The binder covered a face of a lipoprotein built mainly from strands, with a loop along one edge and helices along another. The surface mixed hydrophobic side chains with acidic and basic ones.

Target sequence: MRYTKLALLAPCALLLSACTTVTPAFKDIGTRSGPCVDGGPDAVAQQFYDYRIQHNNNDLTGLRPYLSDSLAKLLNDASRNPDDRTILQSDPFSSNTTLPESADVASASTIPNTDARNIPLRVELKQGTQRWQDEVLMIREGQCWAVDDVRYLGANAHAPAGTLRQVLEKR

Starting 70-residue minibinder: QELSEEDRRYFQYLVSSYNYYGRRNPREREETREDFQRFLDRFDDPELRRELLEELRREAGEEFYRYLLQ

The predicted pose of the binder on its target:
Amino acid sequence: MRYTKLALLAPCALLLSACTTVTPAFKDIGTRSGPCVDGGPDAVAQQFYDYRIQHNNNDLTGLRPYLSDSLAKLLNDASRNPDDRTILQSDPFSSNTTLPESADVASASTIPNTDARNIPLRVELKQGTQRWQDEVLMIREGQCWAVDDVRYLGANAHAPAGTLRQVLEKR
Amino acid sequence: QELSEEDRRYFQYLVSSYNYYGRRNPREREETREDFQRFLDRFDDPELRRELLEELRREAGEEFYRYLLQ
């Protein structure tokens, strides 16, 4: 008895986007240069925030394994431009100007299975008595999940830009 | 008027945020709606706006489409 009987009904080229499997969770968006961090989107995002908090800085070299290729390029371009370098001094990865002391990334297991290229994850952040929320966009790049953007949902210190990419692109 | 690559990425980001959170949380739905409205208001071309609304309708569904138009 074959386990693929249902697949015989469709001349389906693509196939395996059927919701009856545990879904091919996310399509490979493309190639990636350089190493990355293993894990699912929520685990990688959590490690991204934990790294920044543990080192109490936003060292772009250390952050590279967590970043998408295009976001890393935008950040490197900004760090090399004297007019833009100060943008990186007040935490560009969060609504607040100072690094959080803790971050709690939402579990990806609570998000509906979709064939989306992007997985937005809510992040609860704390610094002293302040609490706020941001949203980190995770994409799959080659075999790796990577941070591709951040949307500022707290009291946005970067206004009028609503996202990290808007800060970096609107130079 | 054509969308830049970054504007297209941002549009897709907002769609994903609605589908992941806004469907289930009225506060987050309204936050995403406000961001969509601000995004659409940046474009003067009525044909481009119509196309974005149709794509939104397709990707985020009829309920959010109607909610945005209120």
């Amino acid at each position: 008895m074959r386990y693929t009987k249902l697949a015989l009904l469709a001349p389906c080229a693509l196939l395996l986007s059927a919701c009856t499997t545990v879904t091919p969770a996310f399509k490979d968006i493309g190639t990636r240069s350089g190493p990355c961090v293993d894990g699912g989107p929520d685990a990688v995002a959590q490690q991204f925030y934990d790294y920044r908090i543990q080192h109490n800085n936003n060292d772009l070299t250390g952050l590279r394994p967590y970043l998408s290729d295009s976001l890393a390029k935008l950040l490197n371009d900004a760090s090399r431009n004297p007019d833009d370098r100060t943008i990186l001094q007040s935490d560009p990865f969060s609504s607040n100007t100072t690094l959080p002391e803790s971050a709690d990334v939402a579990s990806a297991s609570t998000i509906p299975n979709t064939d989306a290229r992007n997985i937005p994850l809510r992040v609860e952040l704390k610094q002293g008595t302040q609490r706020w929320q941001d949203e980190v966009l995770m994409i799959r790049e080659g075999q790796c999940w990577a941070v591709d953007d951040v949307r500022y949902l707290g009291a946005n210190a970067h206004a009028p830009a609503g996202t990290l990419r808007q800060v970096l692109e609107k130079r | 008027q054509e969308l830049s690559e970054e504007d297209r990425r941002y549009f897709q980001y907002l769609v994903s945020s609605y589908n992941y959170y806004g469907r289930r949380n009225p506060r987050e739905r309204e936050e995403t709606r406000e961001d969509f409205q601000r995004f659409l208001d940046r474009f003067d071309d009525p044909e481009l706006r119509r196309e974005l609304l149709e794509e939104l309708r397709r990707e985020a569904g009829e309920e959010f489409y109607r909610y945005l138009l209120q």

Nothing was measured in a lab, and all structures and outcomes were computed. Below, residues numbered 70 or higher belong to the target, while lower numbers and all changes belong to the binder. The starting design, the first incumbent, laid helix 1 across the strands, with helix 2 supplying acidic side chains alongside.

Round 1 logged Y13W/L14A/S17K/Y20H, all in helix 1. Predicted affinity worsened. Tyr13 had packed on the target's Glu135, Leu137, Asp149 and Arg151 and hydrogen-bonded to Glu135. Ser17 had bonded to Glu135 and Arg151, Tyr20 had rested on Ile111, Ile119 and Pro120, and Leu14 had only grazed Arg151. The variant could not be placed reliably, so no single change could be blamed.

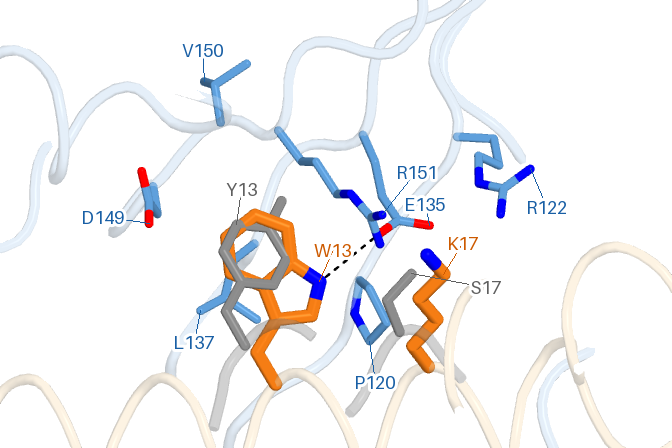
Y13W and S17K near Glu135, Leu137 and Arg151, with old side chains gray, new ones orange and target residues blue. Only one of the repeated predictions is pictured each time, with dashes for its possible hydrogen bonds; a bond that most other predictions lack is treated as absent in the text.

Following E6M/Y10L/Y20H/E28K in round 2, the target was predicted to be bound worse than by the incumbent. Glu6 had lain against Glu169 and Tyr10 against Thr163, while Glu28, in helix 2, had formed a salt bridge with Arg122. No dependable pose emerged. Lysine facing that arginine may have been repelled, and histidine offered less hydrophobic surface than Tyr20.

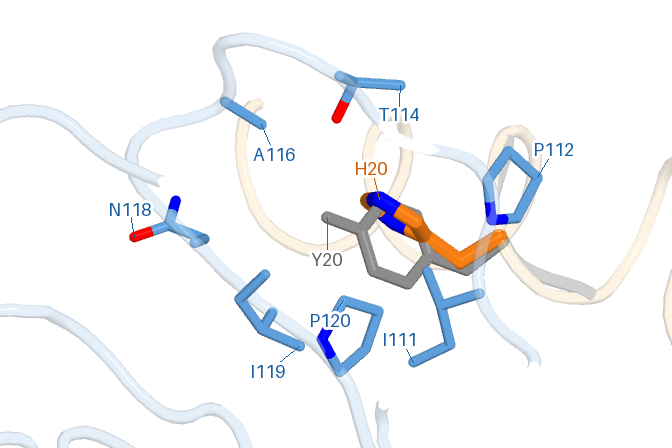
Y20H, overlaid on the earlier pose, near the target's Ile111, Ile119 and Pro120.

In round 3, R9Q/S17Y/E28Y probably impaired binding, according to the prediction. Arg9, in helix 1, had paired with the target's Asp148, despite the like charge of nearby Arg165. Neutral residues could replace neither that salt bridge nor the one from Glu28, and tyrosine was much bulkier than Ser17. The variant's placement was uncertain.

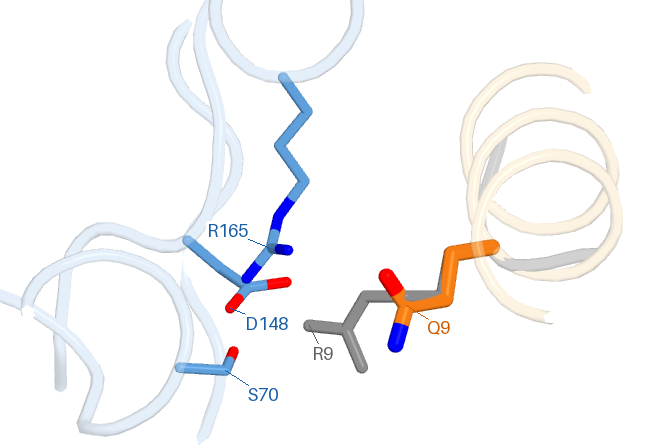
R9Q, overlaid on the earlier pose, near the target's Asp148 and Arg165.

The R9Q/Y13N/S16E variant of round 4 looked like a worse binder than the incumbent when modelled. It too lacked a clear pose. Besides giving up the Asp148 salt bridge, it removed the ring of Tyr13 and put a charge where Ser16 had touched Pro120, a likely poor match for a nonpolar neighbor.

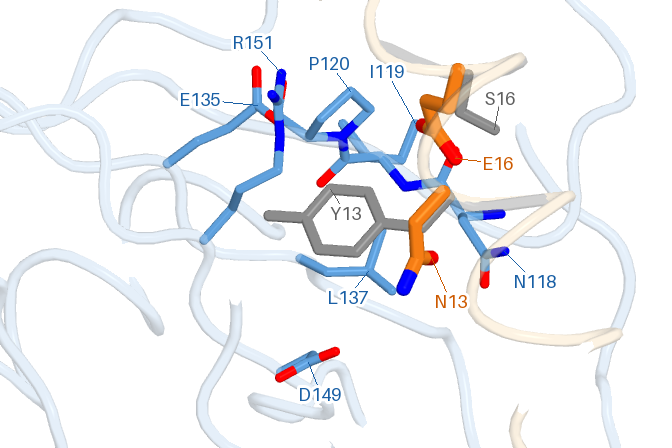
Y13N and S16E, overlaid on the earlier pose, near the target's Pro120, Glu135 and Leu137.

In the modelled complex, round 5's E5G/V15I/T32A/R50K variant bound far more favorably and became the incumbent. Positions 5 and 15 in helix 1 and 50 in helix 3 had no lasting target contact before or after, and Ala32 in helix 2 lost threonine's faint touch on Arg151. The pose shifted, with Tyr13 gaining packing on Asn118 and Asp148 and a hydrogen bond to Asp148. The effect may have been indirect, as the changed residues' own contacts did not explain it.

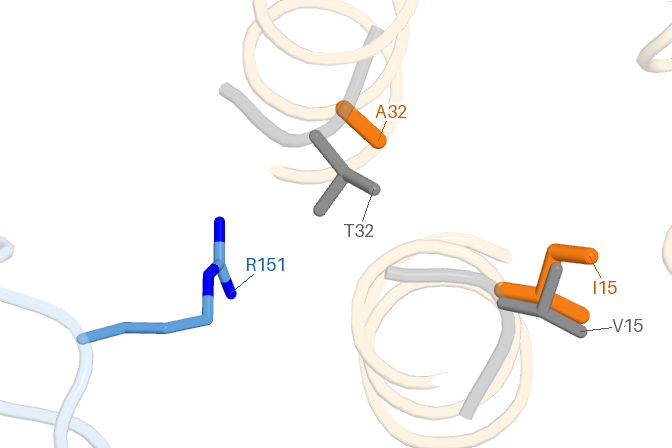
T32A and V15I, shown with the target's Arg151.

For S16V in round 6, the predicted binding verdict was favorable, and the change was carried forward. Ser16 had hydrogen-bonded to Asn118 and touched Pro120, whereas valine packed on both. Its branched, nonpolar side chain plausibly suited the proline ring better. The binder also moved, and Tyr13 left Asn118 and Asp148 to regain Glu135 and Arg151.

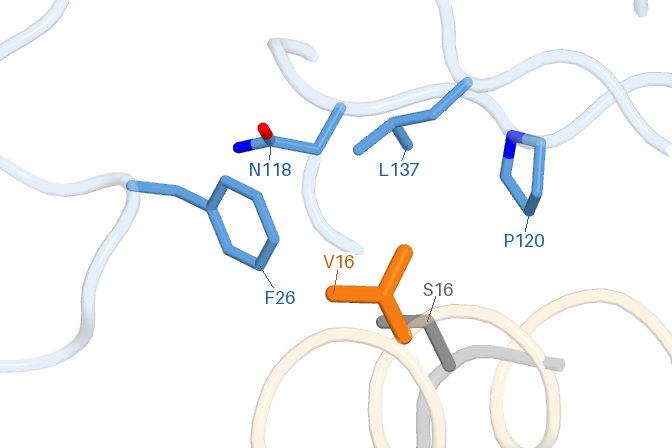
S16V beside the target's Asn118 and Pro120.

Round 7 logged L14F. Predicted affinity worsened sharply. Leucine had barely reached Arg151, and phenylalanine found no steady partner on the target. In the shifted pose, Tyr21 gained packing on Glu135, but Tyr20 lost a hydrogen bond to the backbone of Ser109. The larger ring may have disturbed how helix 1 was seated.

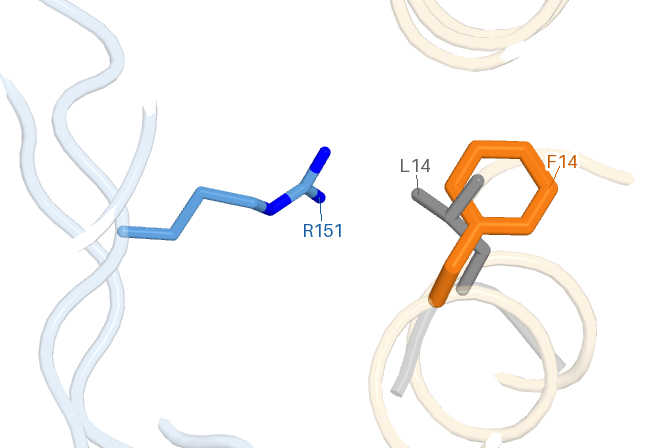
L14F, shown with the target's Arg151.

Following E6R/R9K/Y13F/E28Q in round 8, the target was expected to be bound far worse than by the incumbent. Arginine at position 6 might have suited Glu169, but Lys9 kept a positive charge where Arg9 had packed on Arg165. Phe13 lacked tyrosine's hydroxyl for bonding to Glu135, and Gln28 lacked the charge for Arg122. Without a trustworthy pose, these effects could not be separated.

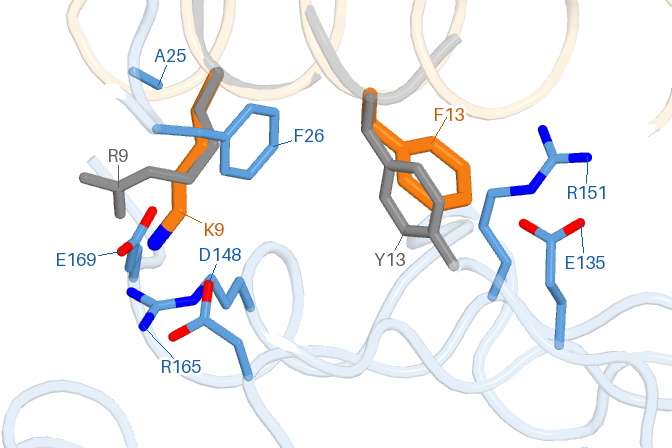
Y13F and R9K, overlaid on the earlier pose, near the target's Glu135, Asp148 and Arg165.

In round 9, Q12E/Y21P/D35E probably impaired binding severely, as computed. Gln12 had made no steady contact, but Tyr21 had packed on Pro120 and Arg122 and hydrogen-bonded to their backbone, and Asp35 in helix 2 had paired with Arg151. The complex was left unresolved. Proline was a plausible culprit, since it removed the aromatic ring and tends to break helices.

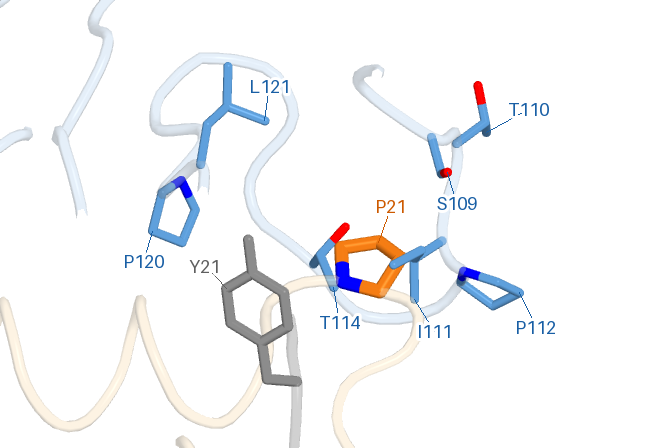
Y21P, overlaid on the earlier pose, near the target's Ile111, Pro120 and Leu121.

The Y20F variant of round 10 looked like a worse binder than the incumbent in the prediction. Phenylalanine still packed on Ile111, Ile119 and Pro120, but the Ser109 backbone hydrogen bond and the Thr114 contact disappeared as the pose shifted. With only a hydroxyl removed, this suggested that the group helped hold the target's loop.

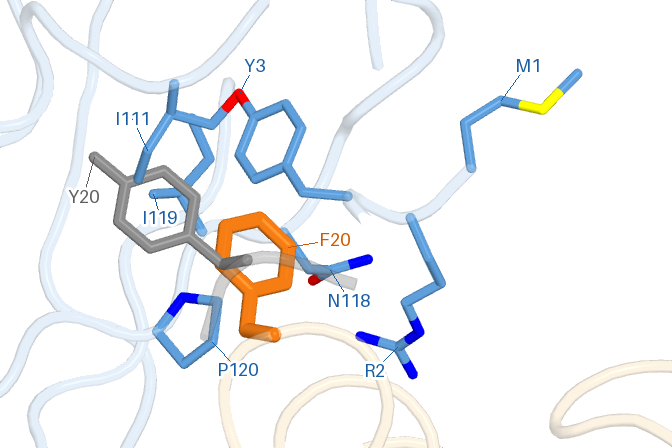
Y20F beside the target's Ile111, Ile119 and Pro120.

In the modelled complex, round 11's Y13Q/V16D/E28N variant bound far less favorably than the incumbent. No convincing pose remained. Glutamine could not reproduce the flat packing surface of Tyr13, aspartate replaced valine's nonpolar contact on Pro120 with a charge, and asparagine could not form a salt bridge with Arg122.

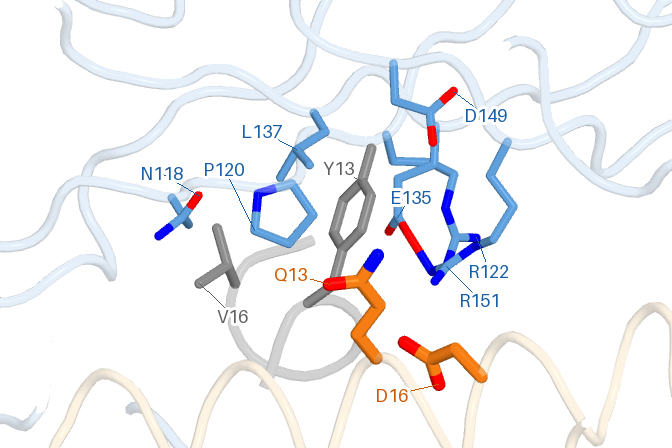
Y13Q and V16D near the target's Asn118, Pro120, Glu135 and Leu137.

For Q12E/S17M/E28R in round 12, the computed verdict was strongly unfavorable. The binder's placement was again doubtful. Position 12 had been free of steady contacts, so the likelier causes were methionine's inability to replace the Ser17 hydrogen bond to Glu135 and an arginine facing Arg122.

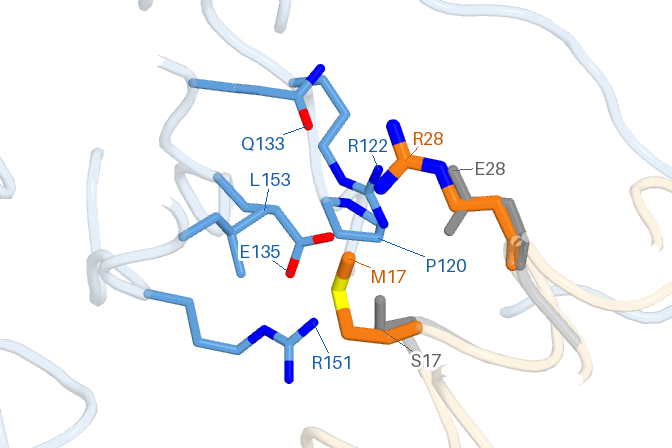
S17M and E28R, overlaid on the earlier pose, near the target's Arg122 and Glu135.

Round 13 logged E6N/Q12E/L14R/S17A. Predicted affinity worsened greatly, despite new contacts. Asn6 hydrogen-bonded to Arg165 and Glu169, and Glu12 paired with Arg117 and bonded to Asn118. Arg14 formed a salt bridge with Glu135, though close to the like charge of Arg151. Meanwhile Ala17 packed on Pro120 in place of serine's bond to Glu135, and the shifted Tyr13 lost Glu135 and Asp149. The new polar pairs apparently did not make up for the lost central contacts.

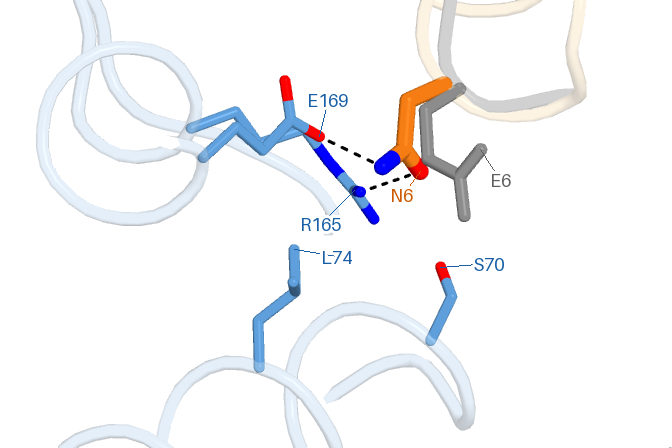
E6N near the target's Arg165 and Glu169, with the old binder overlaid on the new pose.

Following G5E/E28D/E63D in round 14, the target was predicted to be bound better, and this variant became the incumbent. Asp28 kept the salt bridge to Arg122 with a shorter side chain. Neither position 5, restored to glutamate, nor position 63 in helix 4 had steady target contact before or after. The contacts left the gain unexplained.

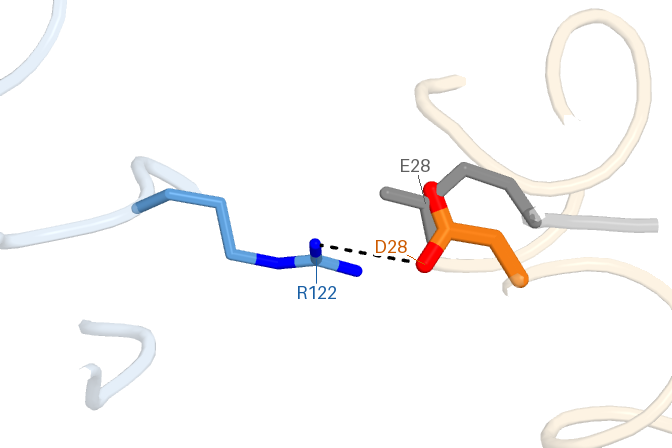
E28D beside the target's Arg122.

In round 15, R9K/Y13E/R24F probably impaired binding heavily, by prediction. In the incumbent, Arg9 bonded to Ser70 and paired with Asp148, while Arg24 in helix 1 packed on Ile111 and bonded to the Pro112 backbone. The variant had no reliable pose. Phenylalanine lacked arginine's hydrogen-bond donors, and Glu13 may have been repelled by Glu135 and Asp149.

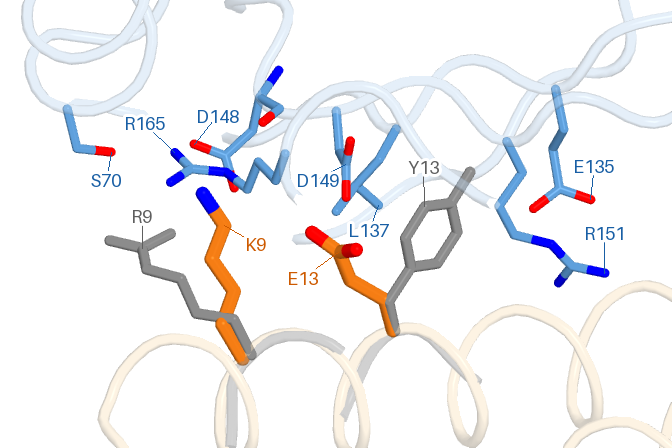
Y13E and R9K, overlaid on the earlier pose, near the target's Glu135, Asp148 and Asp149.

The S17F variant of round 16 looked like a far worse binder than the incumbent when modelled. This change alone left the binder without a credible placement. It removed the hydrogen bond to Glu135, as had every replacement of Ser17, and probably crowded a small polar site.

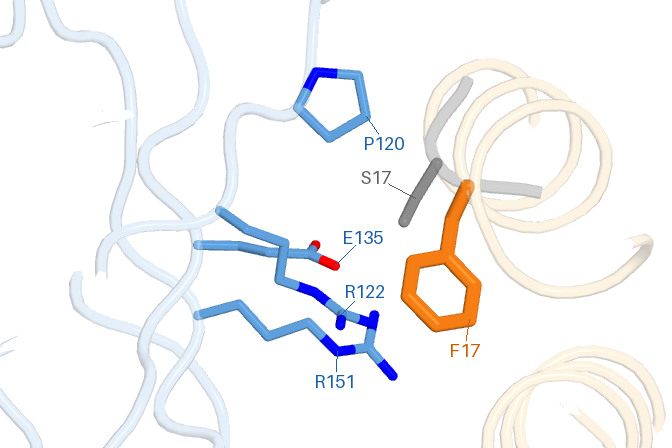
S17F, overlaid on the earlier pose, near the target's Pro120, Arg122, Glu135 and Arg151.

In the modelled complex, round 17's Y20F/R24Y/D35E variant bound far less favorably than the incumbent. The pose shifted and none of the new residues held the target, so the loop contacts at positions 20 and 24 and the Asp35 salt bridge to Arg151 were gone. Glu6 also lost its pairing with Arg165, Arg9 its bond to Ser70, and Tyr13 its packing on Glu135, suggesting a disturbance along the whole helix.

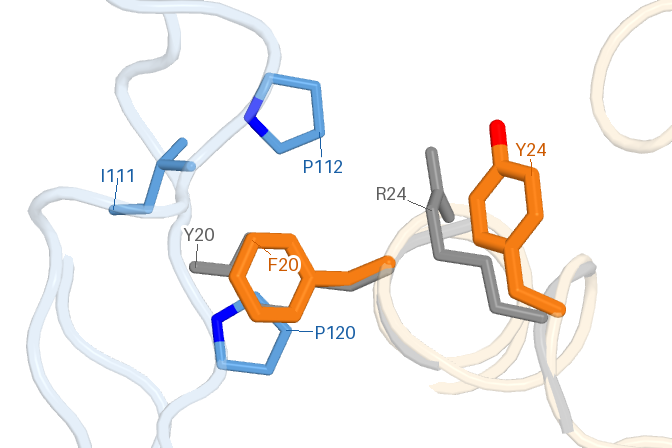
Y20F and R24Y near the target's Ile111, Pro112 and Pro120, with the old binder overlaid on the new pose.

For E6K/R9L/R23W/D28N in round 18, the predicted verdict was strongly unfavorable. These changes removed the charges that had paired with Arg165, Asp148 and Arg122, and put tryptophan where Arg23 had packed on Asn113. With the pose uncertain, the lost charge pairing was a likely but unproven cause.

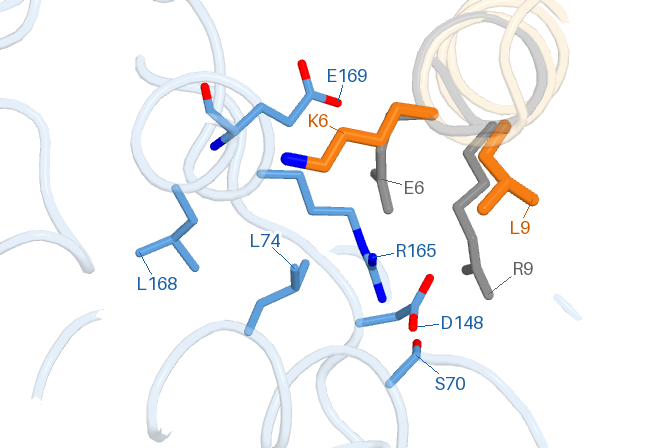
R9L and E6K, overlaid on the earlier pose, near the target's Asp148, Arg165 and Glu169.

The best design came from round 14 and carried V15I/S16V/E28D/T32A/R50K/E63D. It had a confidently modelled interface and was predicted to bind far better than the start.

Final sequence: QELSEEDRRYFQYLIVSYNYYGRRNPRDREEAREDFQRFLDRFDDPELRKELLEELRREAGEDFYRYLLQ

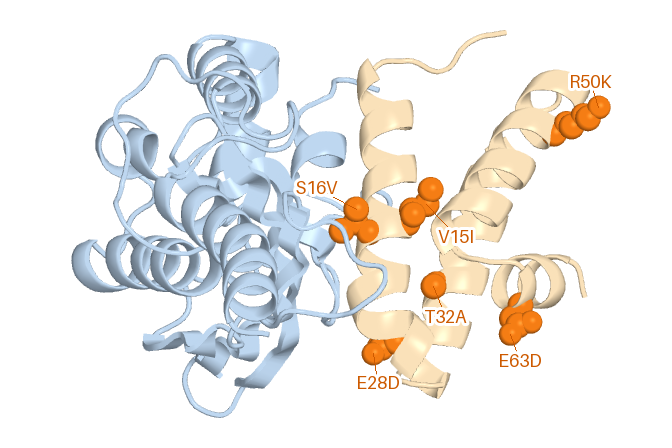
The whole final complex, with the target pale blue, the binder pale orange and side chains that differ from the start as orange spheres.

The predictions favored a binder whose helix 1 laid Tyr13 across Glu135, Leu137, Asp149 and Arg151, with Tyr20 and Tyr21 around Pro120 bonding to the target's backbone. Single changes supported nonpolar valine at position 16, the hydroxyl of Tyr20, serine over phenylalanine at 17, and leucine over phenylalanine at 14. Around this center, the favored design paired Glu6 with Arg165, Arg9 with Asp148, Asp28 with Arg122 and Asp35 with Arg151, while Arg23 and Arg24 met the loop. Support for these residues, and for Tyr13 and Tyr21, came only from contacts and combined changes. The predictions argued against bulk at 14 or 17 and, less directly, against a negative charge at 16, proline at 21, losing the acid at 28, or trading the bonds from Tyr13 and Ser17 to Glu135 for new polar contacts elsewhere.